# Tuning a nanobody against DWA2

The starting design is a 115-residue nanobody modelled with its three binding loops spread across the loops and strands of DWA2, a WD repeat protein from Arabidopsis thaliana. All structures and binding effects here are computed, and none has been measured.

Starting nanobody: QLQLVESGGGLVQAGGSLRLSCTASGRTYEMGWFRQGPGKEREFVASISPSGGSTYYADSVKGRFTISRDNAKNTLYLQMNSLKSEDTAVYYCAREGWSYGLDSWGKGTRVTVSS

DWA2 target: MQGGSSGIGYGLKYQARCISDVKADRDHTSFLTGTLSLKEENEVHLLRLSSGGSELLCEGLFSHPNEIWDLASSPFDQRIFSTVFSTGDSYGAAIWQIPEPYGQSNSSTLECVASLDAHVGKINCVLWCPSGNSDKLISMDEQNLVFWSLDSSKKSAEVLSKESAGMRHSLSGGAWNPHDVNSVAATSESSIQFWDLRTMKKNNSIERAHVRNVDYNLKREHILVSADDESGIHLWDLRKTKFPVQELPGHTHWTWAVRCNPEYEELILSVGTDSAVNLWFASASSEHKTSESPVEASRQRVNPLLNSYTDYEDSVYGLAWSSREPWIFASLSYDGRVVIESVKPFLPRR

Computed backbone of the complex, before any changes:
């Protein structure tokens, strides 16, 4: 990676699966990532892109007691984040606080703000409410959704409601709708499910096998993007979900994650177990040239792949746009390599 | 029903070789081999990425063991060369399933290395 790479690299000393943009850091482009060491104590790294944009600096190095499978920074507090982790044959989730002073090469001990103890099965993800004065969270195990209210001052998380998705559902992840804080998409082996948090009921679904990841478009209120194990990426208009409005080829192996750009509504990134990151142009914008079915419209896009980043030696699992600098993204491969790239050459003309 | 079935264990003299296999009945992401020696805790041996492109090894087996996978047959392999008495263990296949983390384990296959 070093020497030949166009991106800015940073190495974790252990395998890793997760990286998150620190959206609440208004002063710097920052990311949080964590390790999957099977033998050693694990670590959380707070990374900051230097002011000249030439290197990633470790501004915090924190011990974490368990293997970290997922990590999410609070969108409202740069010091608060969640981890999903393993303890032998089981999994847990907790909310952590980075000690003061934030971002000054600190290696103090993390404070556990809350443990998310309402699950009997493996916890697969924690989702933060994306808007409002909200300290609200969703956590999911294979069968249940739990809705929480977090109180950082009391170091507690209160269950607001809990609901079963049913015996045969294997919930794996999801996304919180940034245009409707009462709506959450949950992924499973057989469908994408849409939950209303006011009732804790499913009110719609898209039947599709092995959907790994979904993300909402921040600029297009009704557009959801999905990634599945068939190496495909699909765009959905949630007002009419019978067919996708666009299909993208994805990856030559399983597409693990997909992320809509927070500013440029046509840009989508994906990562896969083929050791690649792909940048896509999705033309479901305000104007499109179609005279036929959605399938015909999809085929009229000459080449939706803008770039493919292939200088990785392992599956790429982690992916995050920078909200502060939306032309910047971070990727993370399983061997612990974090890479920062800029997509400025590919930005739409405005 | 998801199952992991190991095979290929047996008795072998020091310096010899064995090839272990593990056949999975469902979708698999990361896969790996672990082992548990007499009176010891289970330890990591090797793992392989979903595509088969990247491999990881414990220091104790590096250079002697090779992990591989055949995704068309949904089968994981461990080629063990230059076997030592300390390699004597029950070898377990494990996989990452639909949910995060290693969630399924085989029943194990015994490898005994005689000196």
């Amino acid at each position: 990676m070093q020497g030949g790479s166009s991106g800015i690299g940073y190495g974790l000393k252990y395998q890793a699966r997760c990286i998150s943009d620190v959206k609440a850091d208004r002063d710097h482009t920052s990311f949080l990532t964590g390790t999957l060491s099977l033998k050693e104590e694990n670590e959380v790294h707070l990374l900051r892109l230097s002011s000249g944009g030439s290197e990633l600096l470790c501004e915090g190095l924190f011990s974490h007691p368990n293997e970290i499978w997922d990590l999410a920074s609070s969108p409202f507090d740069q010091r608060i984040f969640s981890t999903v982790f393993s303890t032998g044959d089981s999994y847990g989730a907790a909310i952590w606080q980075i000690p003061e002073p934030y971002g000054q090469s600190n290696s103090s001990t993390l404070e556990c703000v809350a443990s998310l103890d309402a699950h009997v099965g493996k916890i697969n993800c924690v989702l933060w409410c994306p808007s409002g004065n909200s300290d609200k969270l969703i956590s999911m195990d294979e069968q249940n959704l739990v809705f929480w209210s977090l109180d950082s001052s009391k170091k507690s998380a209160e269950v607001l409601s809990k609901e079963s998705a049913g015996m045969r559902h294997s919930l794996s992840g999801g996304a919180w709708n940034p245009h409707d804080v009462n709506s959450v998409a949950a992924t499973s082996e057989s469908s994408i499910q849409f939950w209303d948090l006011r009732t804790m009921k499913k009110n719609n679904s898209i039947e599709r096998a092995h959907v790994r990841n979904v993300d909402y478009n921040l600029k297009r209120e009704h557009i959801l993007v999905s990634a599945d194990d068939e190496s495909g990426i699909h765009l959905w208009d949630l007002r009419k979900t019978k067919f996708p409005v666009q299909e993208l080829p994805g990856h030559t192996h399983w597409t693990w994650a997909v992320r809509c750009n927070p500013e440029y509504e046509e840009l989508i990134l994906s990562v896969g177990t083929d050791s690649a990151v792909n940048l896509w142009f999705a033309s479901a914008s305000s104007e499109h040239k179609t005279s036929e079915s959605p399938v015909e419209a999809s085929r009229q896009r000459v080449n939706p792949l803008l770039n493919s980043y292939t200088d990785y030696e392992d599956s790429v699992y982690g992916l995050a746009w920078s909200s502060r600098e939306p032309w910047i993204f971070a990727s993370l491969s399983y061997d612990g390599r974090v890479v920062i790239e800029s997509v400025k050459p590919f930005l739409p003309r405005r | 029903q998801l199952q992991l079935v190991e095979s290929g264990g047996g008795l072998v003299q020091a310096g010899g070789s064995l090839r272990l296999s593990c056949t999975a009945s469902g979708r698999t992401y990361e896969m790996g081999w672990f082992r548990q020696g007499p009176g010891k805790e289970r330890e990591f041996v090797a793992s392989i990425s979903p595509s088969g492109g990247s491999t990881y090894y414990a220091d104790s087996v590096k250079g002697r063991f090779t992990i591989s996978r055949d995704n068309a047959k949904n089968t994981l392999y461990l080629q063990m060369n230059s076997l030592k008495s300390e390699d004597t263990a029950v070898y377990y296949c494990a996989r990452e399933g639909w949910s995060y983390g290693l969630d399924s384990w085989g029943k194990g296959t015994r490898v005994t290395v005689s000196s």

Numbering runs sequentially along each chain, with no antibody scheme. In the binder's first loop, Arg27 forms salt bridges with target Asp229 and Glu230, while Tyr29 rests against target Trp254 and Trp256. The second loop lies near target Thr273 and Asp314. The third presents Trp98 and Tyr100, and its Glu96 pairs with target Arg17.

Each variant is compared with the reference, the best design so far.

## Glu30Phe and Trp98Asn

What happens when Glu30Phe adds an aromatic side chain and Trp98Asn removes one? The result is a large predicted loss. In the reference, binder Glu30 hydrogen-bonds to target Tyr317, and binder Trp98 nestles among target Ser172, Ser188, Glu189, His210, Val211 and Arg212. Phenylalanine cannot make that bond, and asparagine is probably too small for that site. The variant cannot be placed reliably, and either substitution could be responsible.

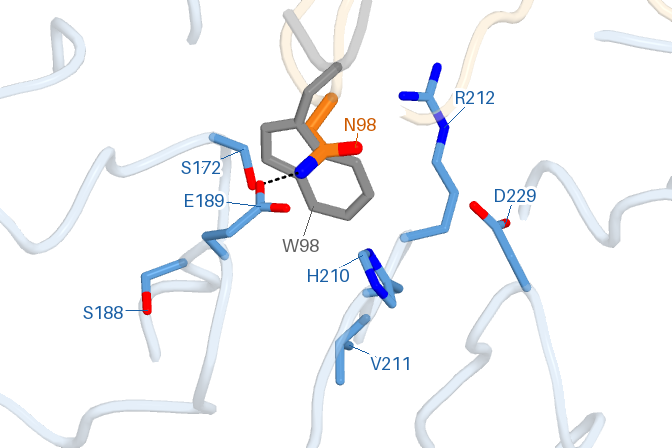
Trp98Asn is shown with the old side chain gray, the new one orange and target residues blue, including Glu189, His210 and Arg212. These views use one predicted model apiece and draw its polar contacts as dashes; the discussion ignores those that don't recur across predictions.

## Arg95Ala and Leu102Phe

How do Arg95Ala and Leu102Phe fare together? They bring a large predicted gain and become part of the reference. Binder position 95 has no stable target contact before or after, and the new Phe102 only grazes target Tyr334. These contacts do not explain the gain, though a change in how the third loop settles might.

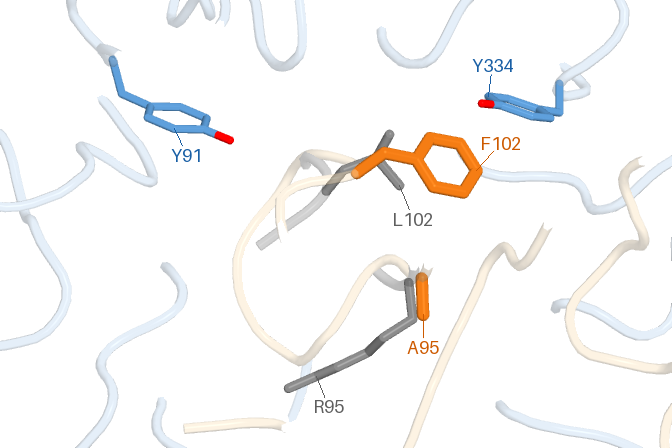
Leu102Phe and Arg95Ala appear with target Tyr91 and Tyr334.

## Ser49Asn, Ser54Asn and Ser104Tyr

What comes of combining Ser49Asn, Ser54Asn and Ser104Tyr? A predicted loss follows, so the reference stays. Both new asparagines hydrogen-bond to target Asp314, while binder Tyr104 finds no steady partner. The backbone of binder Tyr100 loses its bond to target Tyr91. Extra hydrogen bonds need not pay off, since polar groups give up water to form them.

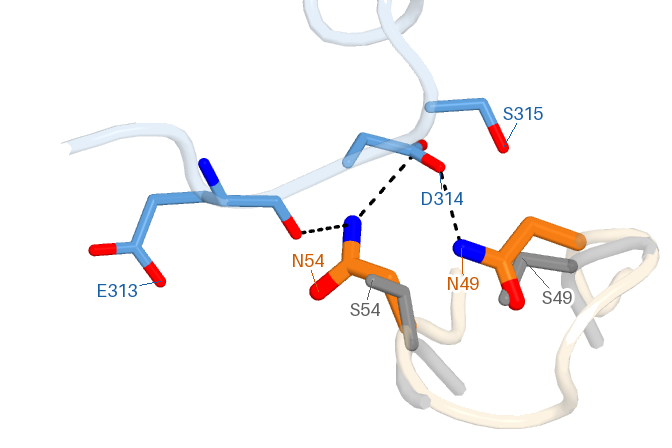
Ser54Asn and Ser49Asn are drawn with target Glu313, Asp314 and Ser315.

## Gly32Ala, Phe102Leu and Ser104Tyr

Where do Gly32Ala, Phe102Leu and Ser104Tyr lead? The prediction is a probable loss. None of the new side chains holds a target contact, and binder Phe102's light touch on target Tyr334 disappears. The effect may be indirect and cannot be assigned to one substitution.

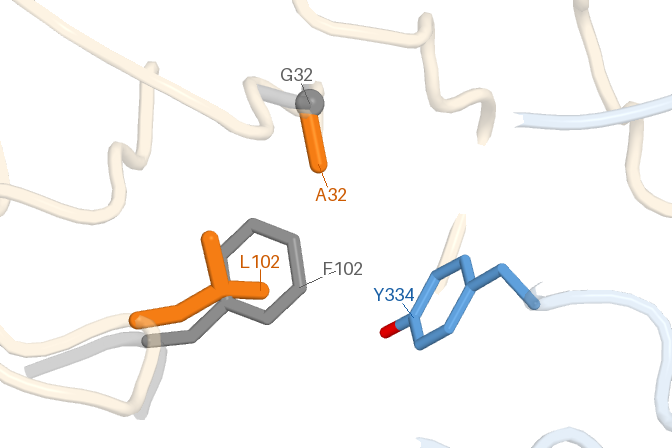
Phe102Leu and Gly32Ala are shown with target Tyr334.

## Phe102Tyr

Does the hydroxyl added by Phe102Tyr matter? It probably does, with a loss predicted. The binder's ring trades its faint contact with target Tyr334 for equally faint ones with Leu38 and Tyr91, and binder Tyr100 loses its backbone bond to that Tyr91. The more polar ring may nudge the loop. Phenylalanine stays.

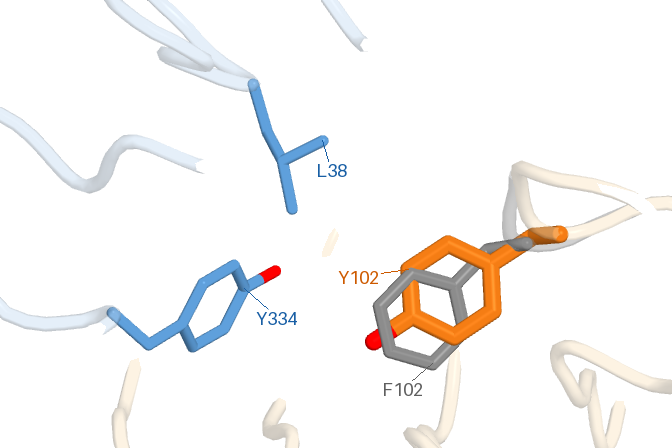
Phe102Tyr appears with target Leu38 and Tyr334.

## Pro50Ser, Trp98Thr and Tyr100Val

How does the design respond to Pro50Ser, Trp98Thr and Tyr100Val? It suffers a large predicted loss. In the reference, binder Pro50 leans on target Trp254 and Thr273, binder Tyr100 lies against target Trp69 and Asn124, and binder Trp98 fills its broad site. The smaller replacements presumably surrender too much packing, although no dependable bound arrangement emerges to show it.

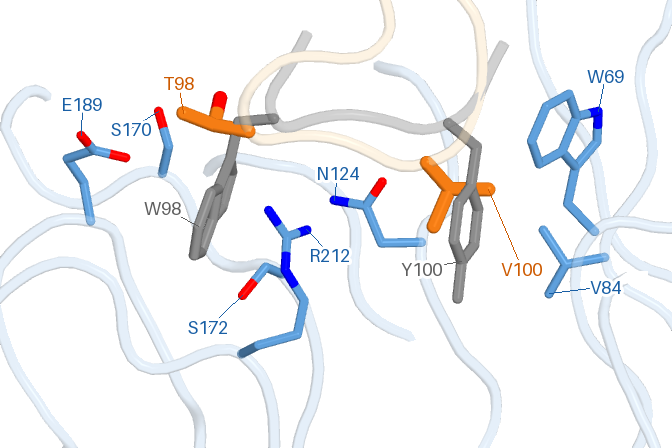
Trp98Thr and Tyr100Val are drawn with target residues including Trp69, Asn124, Glu189 and Arg212.

## Ser49Asn, Ser51Thr and Ser104Tyr

What if Ser49Asn and Ser104Tyr come with Ser51Thr? This combination gives a predicted gain, and all three carry forward. Binder Asn49 hydrogen-bonds to target Asp314, which the serine only brushes. Binder Thr51 stays against target His253 but lacks serine's bond to the target Thr273 backbone, and binder Tyr104 has no stable contact. Nearby, binder Tyr56 gains packing against target Gln15 and Tyr334, suggesting that the second loop sits differently.

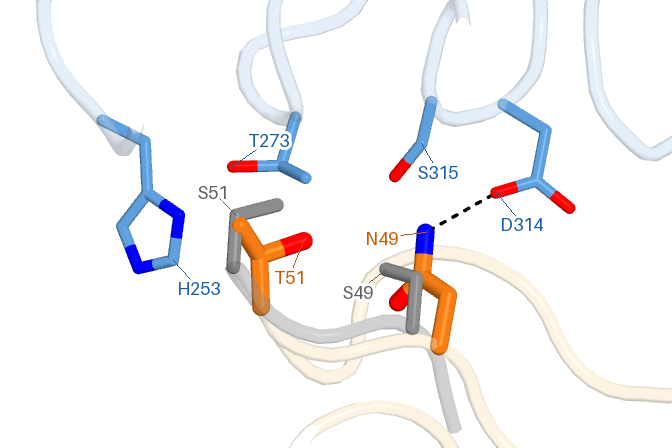
Ser51Thr and Ser49Asn are shown with target His253, Thr273, Asp314 and Ser315.

## Thr51Ser

What does the reversal Thr51Ser do alone? It produces a predicted loss. Serine recovers the bond to target Thr273, but binder Tyr56 loses its packing against target Gln15 and Tyr334. Threonine stays, its extra methyl group apparently helping in this background, perhaps by positioning the loop.

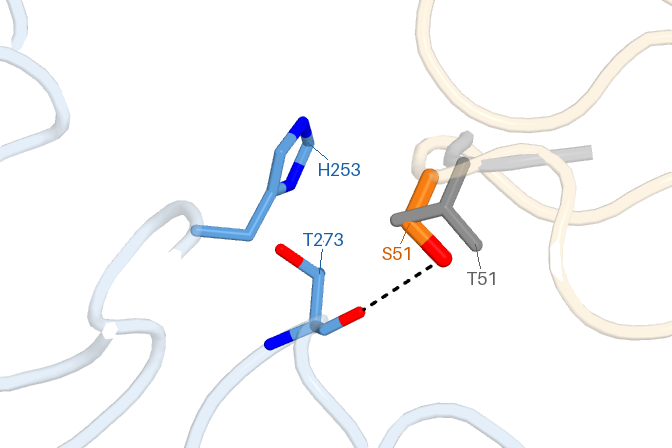
Thr51Ser appears with target His253 and Thr273.

## Thr51Ser, Ala95Thr and Phe102Leu

How does Thr51Ser fare alongside Ala95Thr and Phe102Leu? A loss is predicted, with some doubt. Binder Ser51 again bonds to target Thr273, and binder Tyr56 sheds the same packing. Binder positions 95 and 102 have no steady target contact in either design, so their share is unclear.

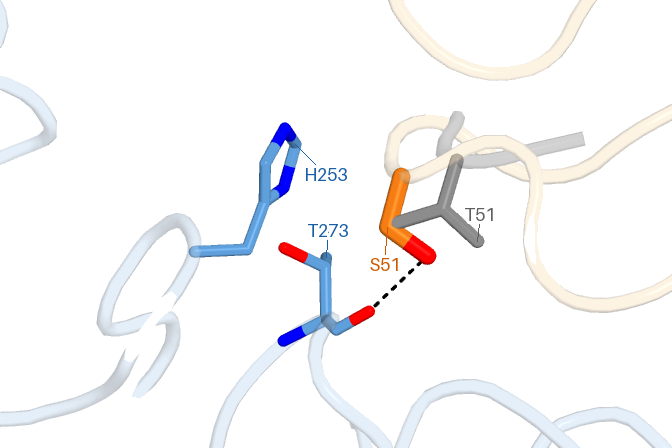
Thr51Ser is drawn beside target His253 and Thr273.

## Thr51Ser, Ser54Asn and Phe102Leu

And what of Thr51Ser with Ser54Asn and Phe102Leu? Predicted binding is essentially unchanged, and the reference stands. Binder Asn54 keeps serine's contacts with target Glu313 and Asp314 and adds a hydrogen bond to target Ser275. That may offset a cost at binder position 51, and it suggests that Asn54 is not harmful in every setting.

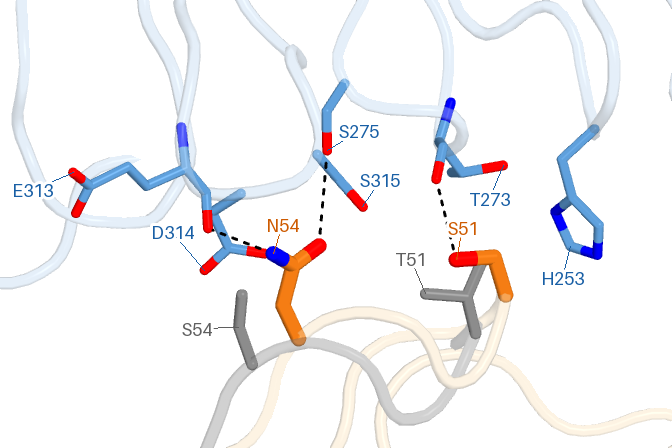
Ser54Asn and Thr51Ser are shown with target residues including His253, Ser275, Glu313 and Asp314.

## Ser47Arg

What does the positive charge of Ser47Arg do? It yields a predicted gain and joins the reference. The short serine has no lasting target contact, whereas arginine reaches three target residues, forming a salt bridge with Asp314, hydrogen-bonding to Gln15 and lying against Tyr334. Binder Asn49 exchanges its bond to target Asp314 for one to the target Thr273 backbone. Arginine's length and charge seem well suited to this acidic and aromatic patch.

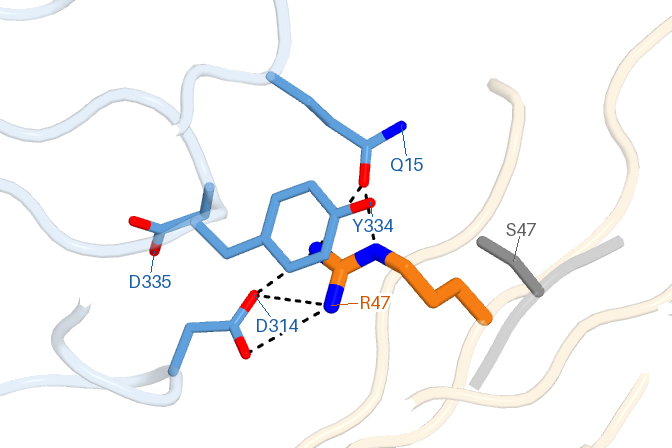
Ser47Arg appears with target Gln15, Asp314, Tyr334 and Asp335.

## Tyr100Met

What follows when Tyr100Met swaps a ring for a flexible chain? The prediction hardly moves, so tyrosine stays. Methionine keeps the packing against target Trp69 and the backbone bond to target Lys122. It gives up contacts with target Val84, Ile123 and Asn124 but reaches target Arg17, which may compensate.

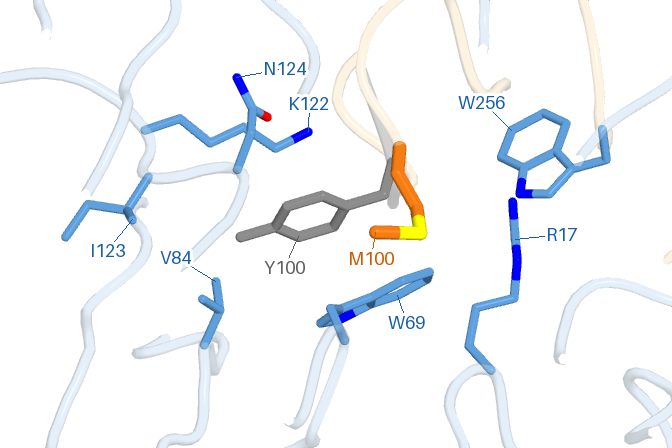
Tyr100Met is drawn with target residues including Arg17, Trp69, Lys122 and Asn124.

## Thr51Ser and Phe102Leu

With binder Arg47 in place, how do Thr51Ser and Phe102Leu behave? Neither a clear gain nor a clear loss is predicted, and neither substitution is kept. Serine regains its bond to target Thr273, while leucine drops the glancing contact with target Tyr334. Arg47 may make these positions less important, though the pair does not isolate either one.

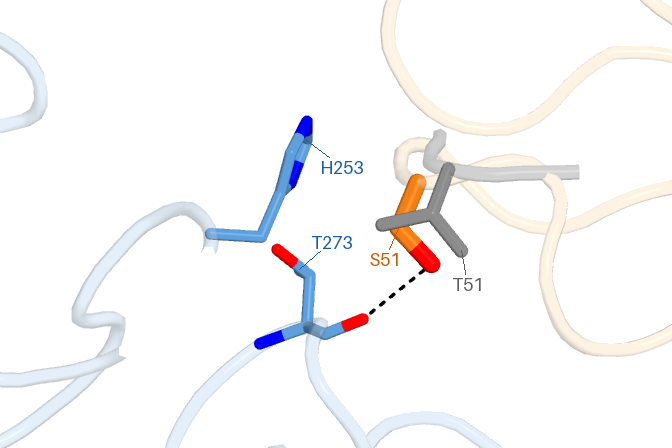
Thr51Ser is shown next to target His253 and Thr273.

## Thr51Leu

Does the added bulk of Thr51Leu change anything? Predicted binding stays about level, and threonine remains. Leucine rests against target His253, as threonine does, so a hydroxyl appears dispensable here.

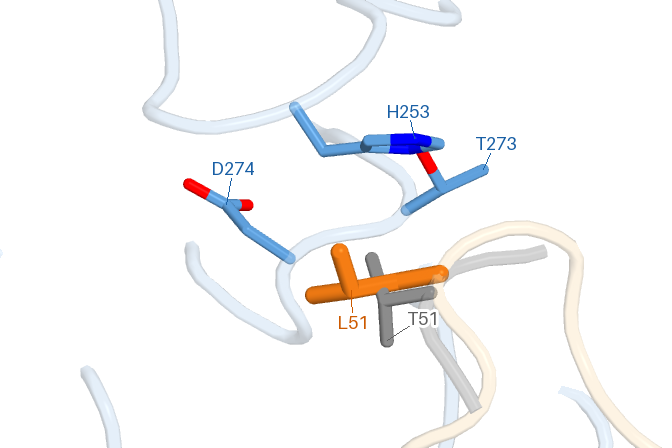
Thr51Leu appears with target His253, Thr273 and Asp274.

## Ser47Arg, Ser49Asn, Ser51Thr, Arg95Ala, Leu102Phe and Ser104Tyr together

The best design carries these six substitutions. It shows a large predicted gain over the start, and its interface is modelled with confidence.

Final nanobody: QLQLVESGGGLVQAGGSLRLSCTASGRTYEMGWFRQGPGKEREFVARINPTGGSTYYADSVKGRFTISRDNAKNTLYLQMNSLKSEDTAVYYCAAEGWSYGFDYWGKGTRVTVSS

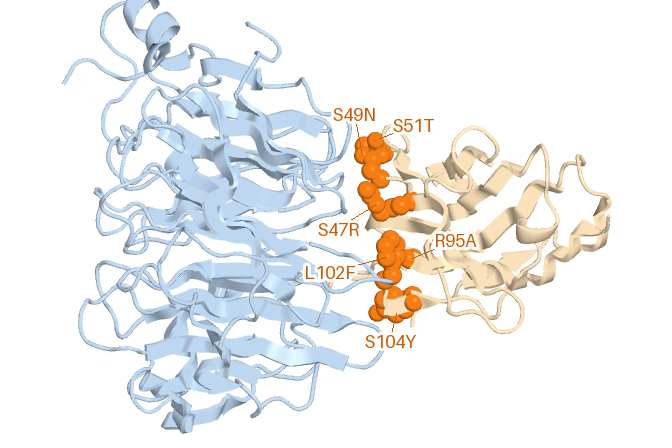
The whole final complex shows DWA2 in pale blue and the binder in pale orange, with side chains that differ from the start as orange spheres.

## What DWA2 wants from a binder

The predictions favor aromatic packing supported by matched charges. Binder Trp98 fills the site around target Glu189 and Arg212, while binder Tyr29 and Pro50 cover target Trp254. Binder position 100 accepts tyrosine or methionine against target Trp69. Binder Arg27 pairs with target Asp229 and Glu230, and binder Glu96 with target Arg17, though neither is varied here. The clearest single addition is a long, positive side chain at binder position 47 that reaches target Asp314.

Elsewhere on the binder, the predictions favor Ala95 and Phe102 as a pair, although leucine at 102 is tolerated in some combinations. Asn49 supplies hydrogen bonds, but neither it nor Tyr104 is tested alone. Threonine is preferred to serine at 51 before Arg47 arrives, and the position looks more permissive afterward. Tyrosine at 102 is probably best avoided. Above all, the predictions argue against shrinking Trp98: both variants that do so, each alongside other substitutions, show large predicted losses.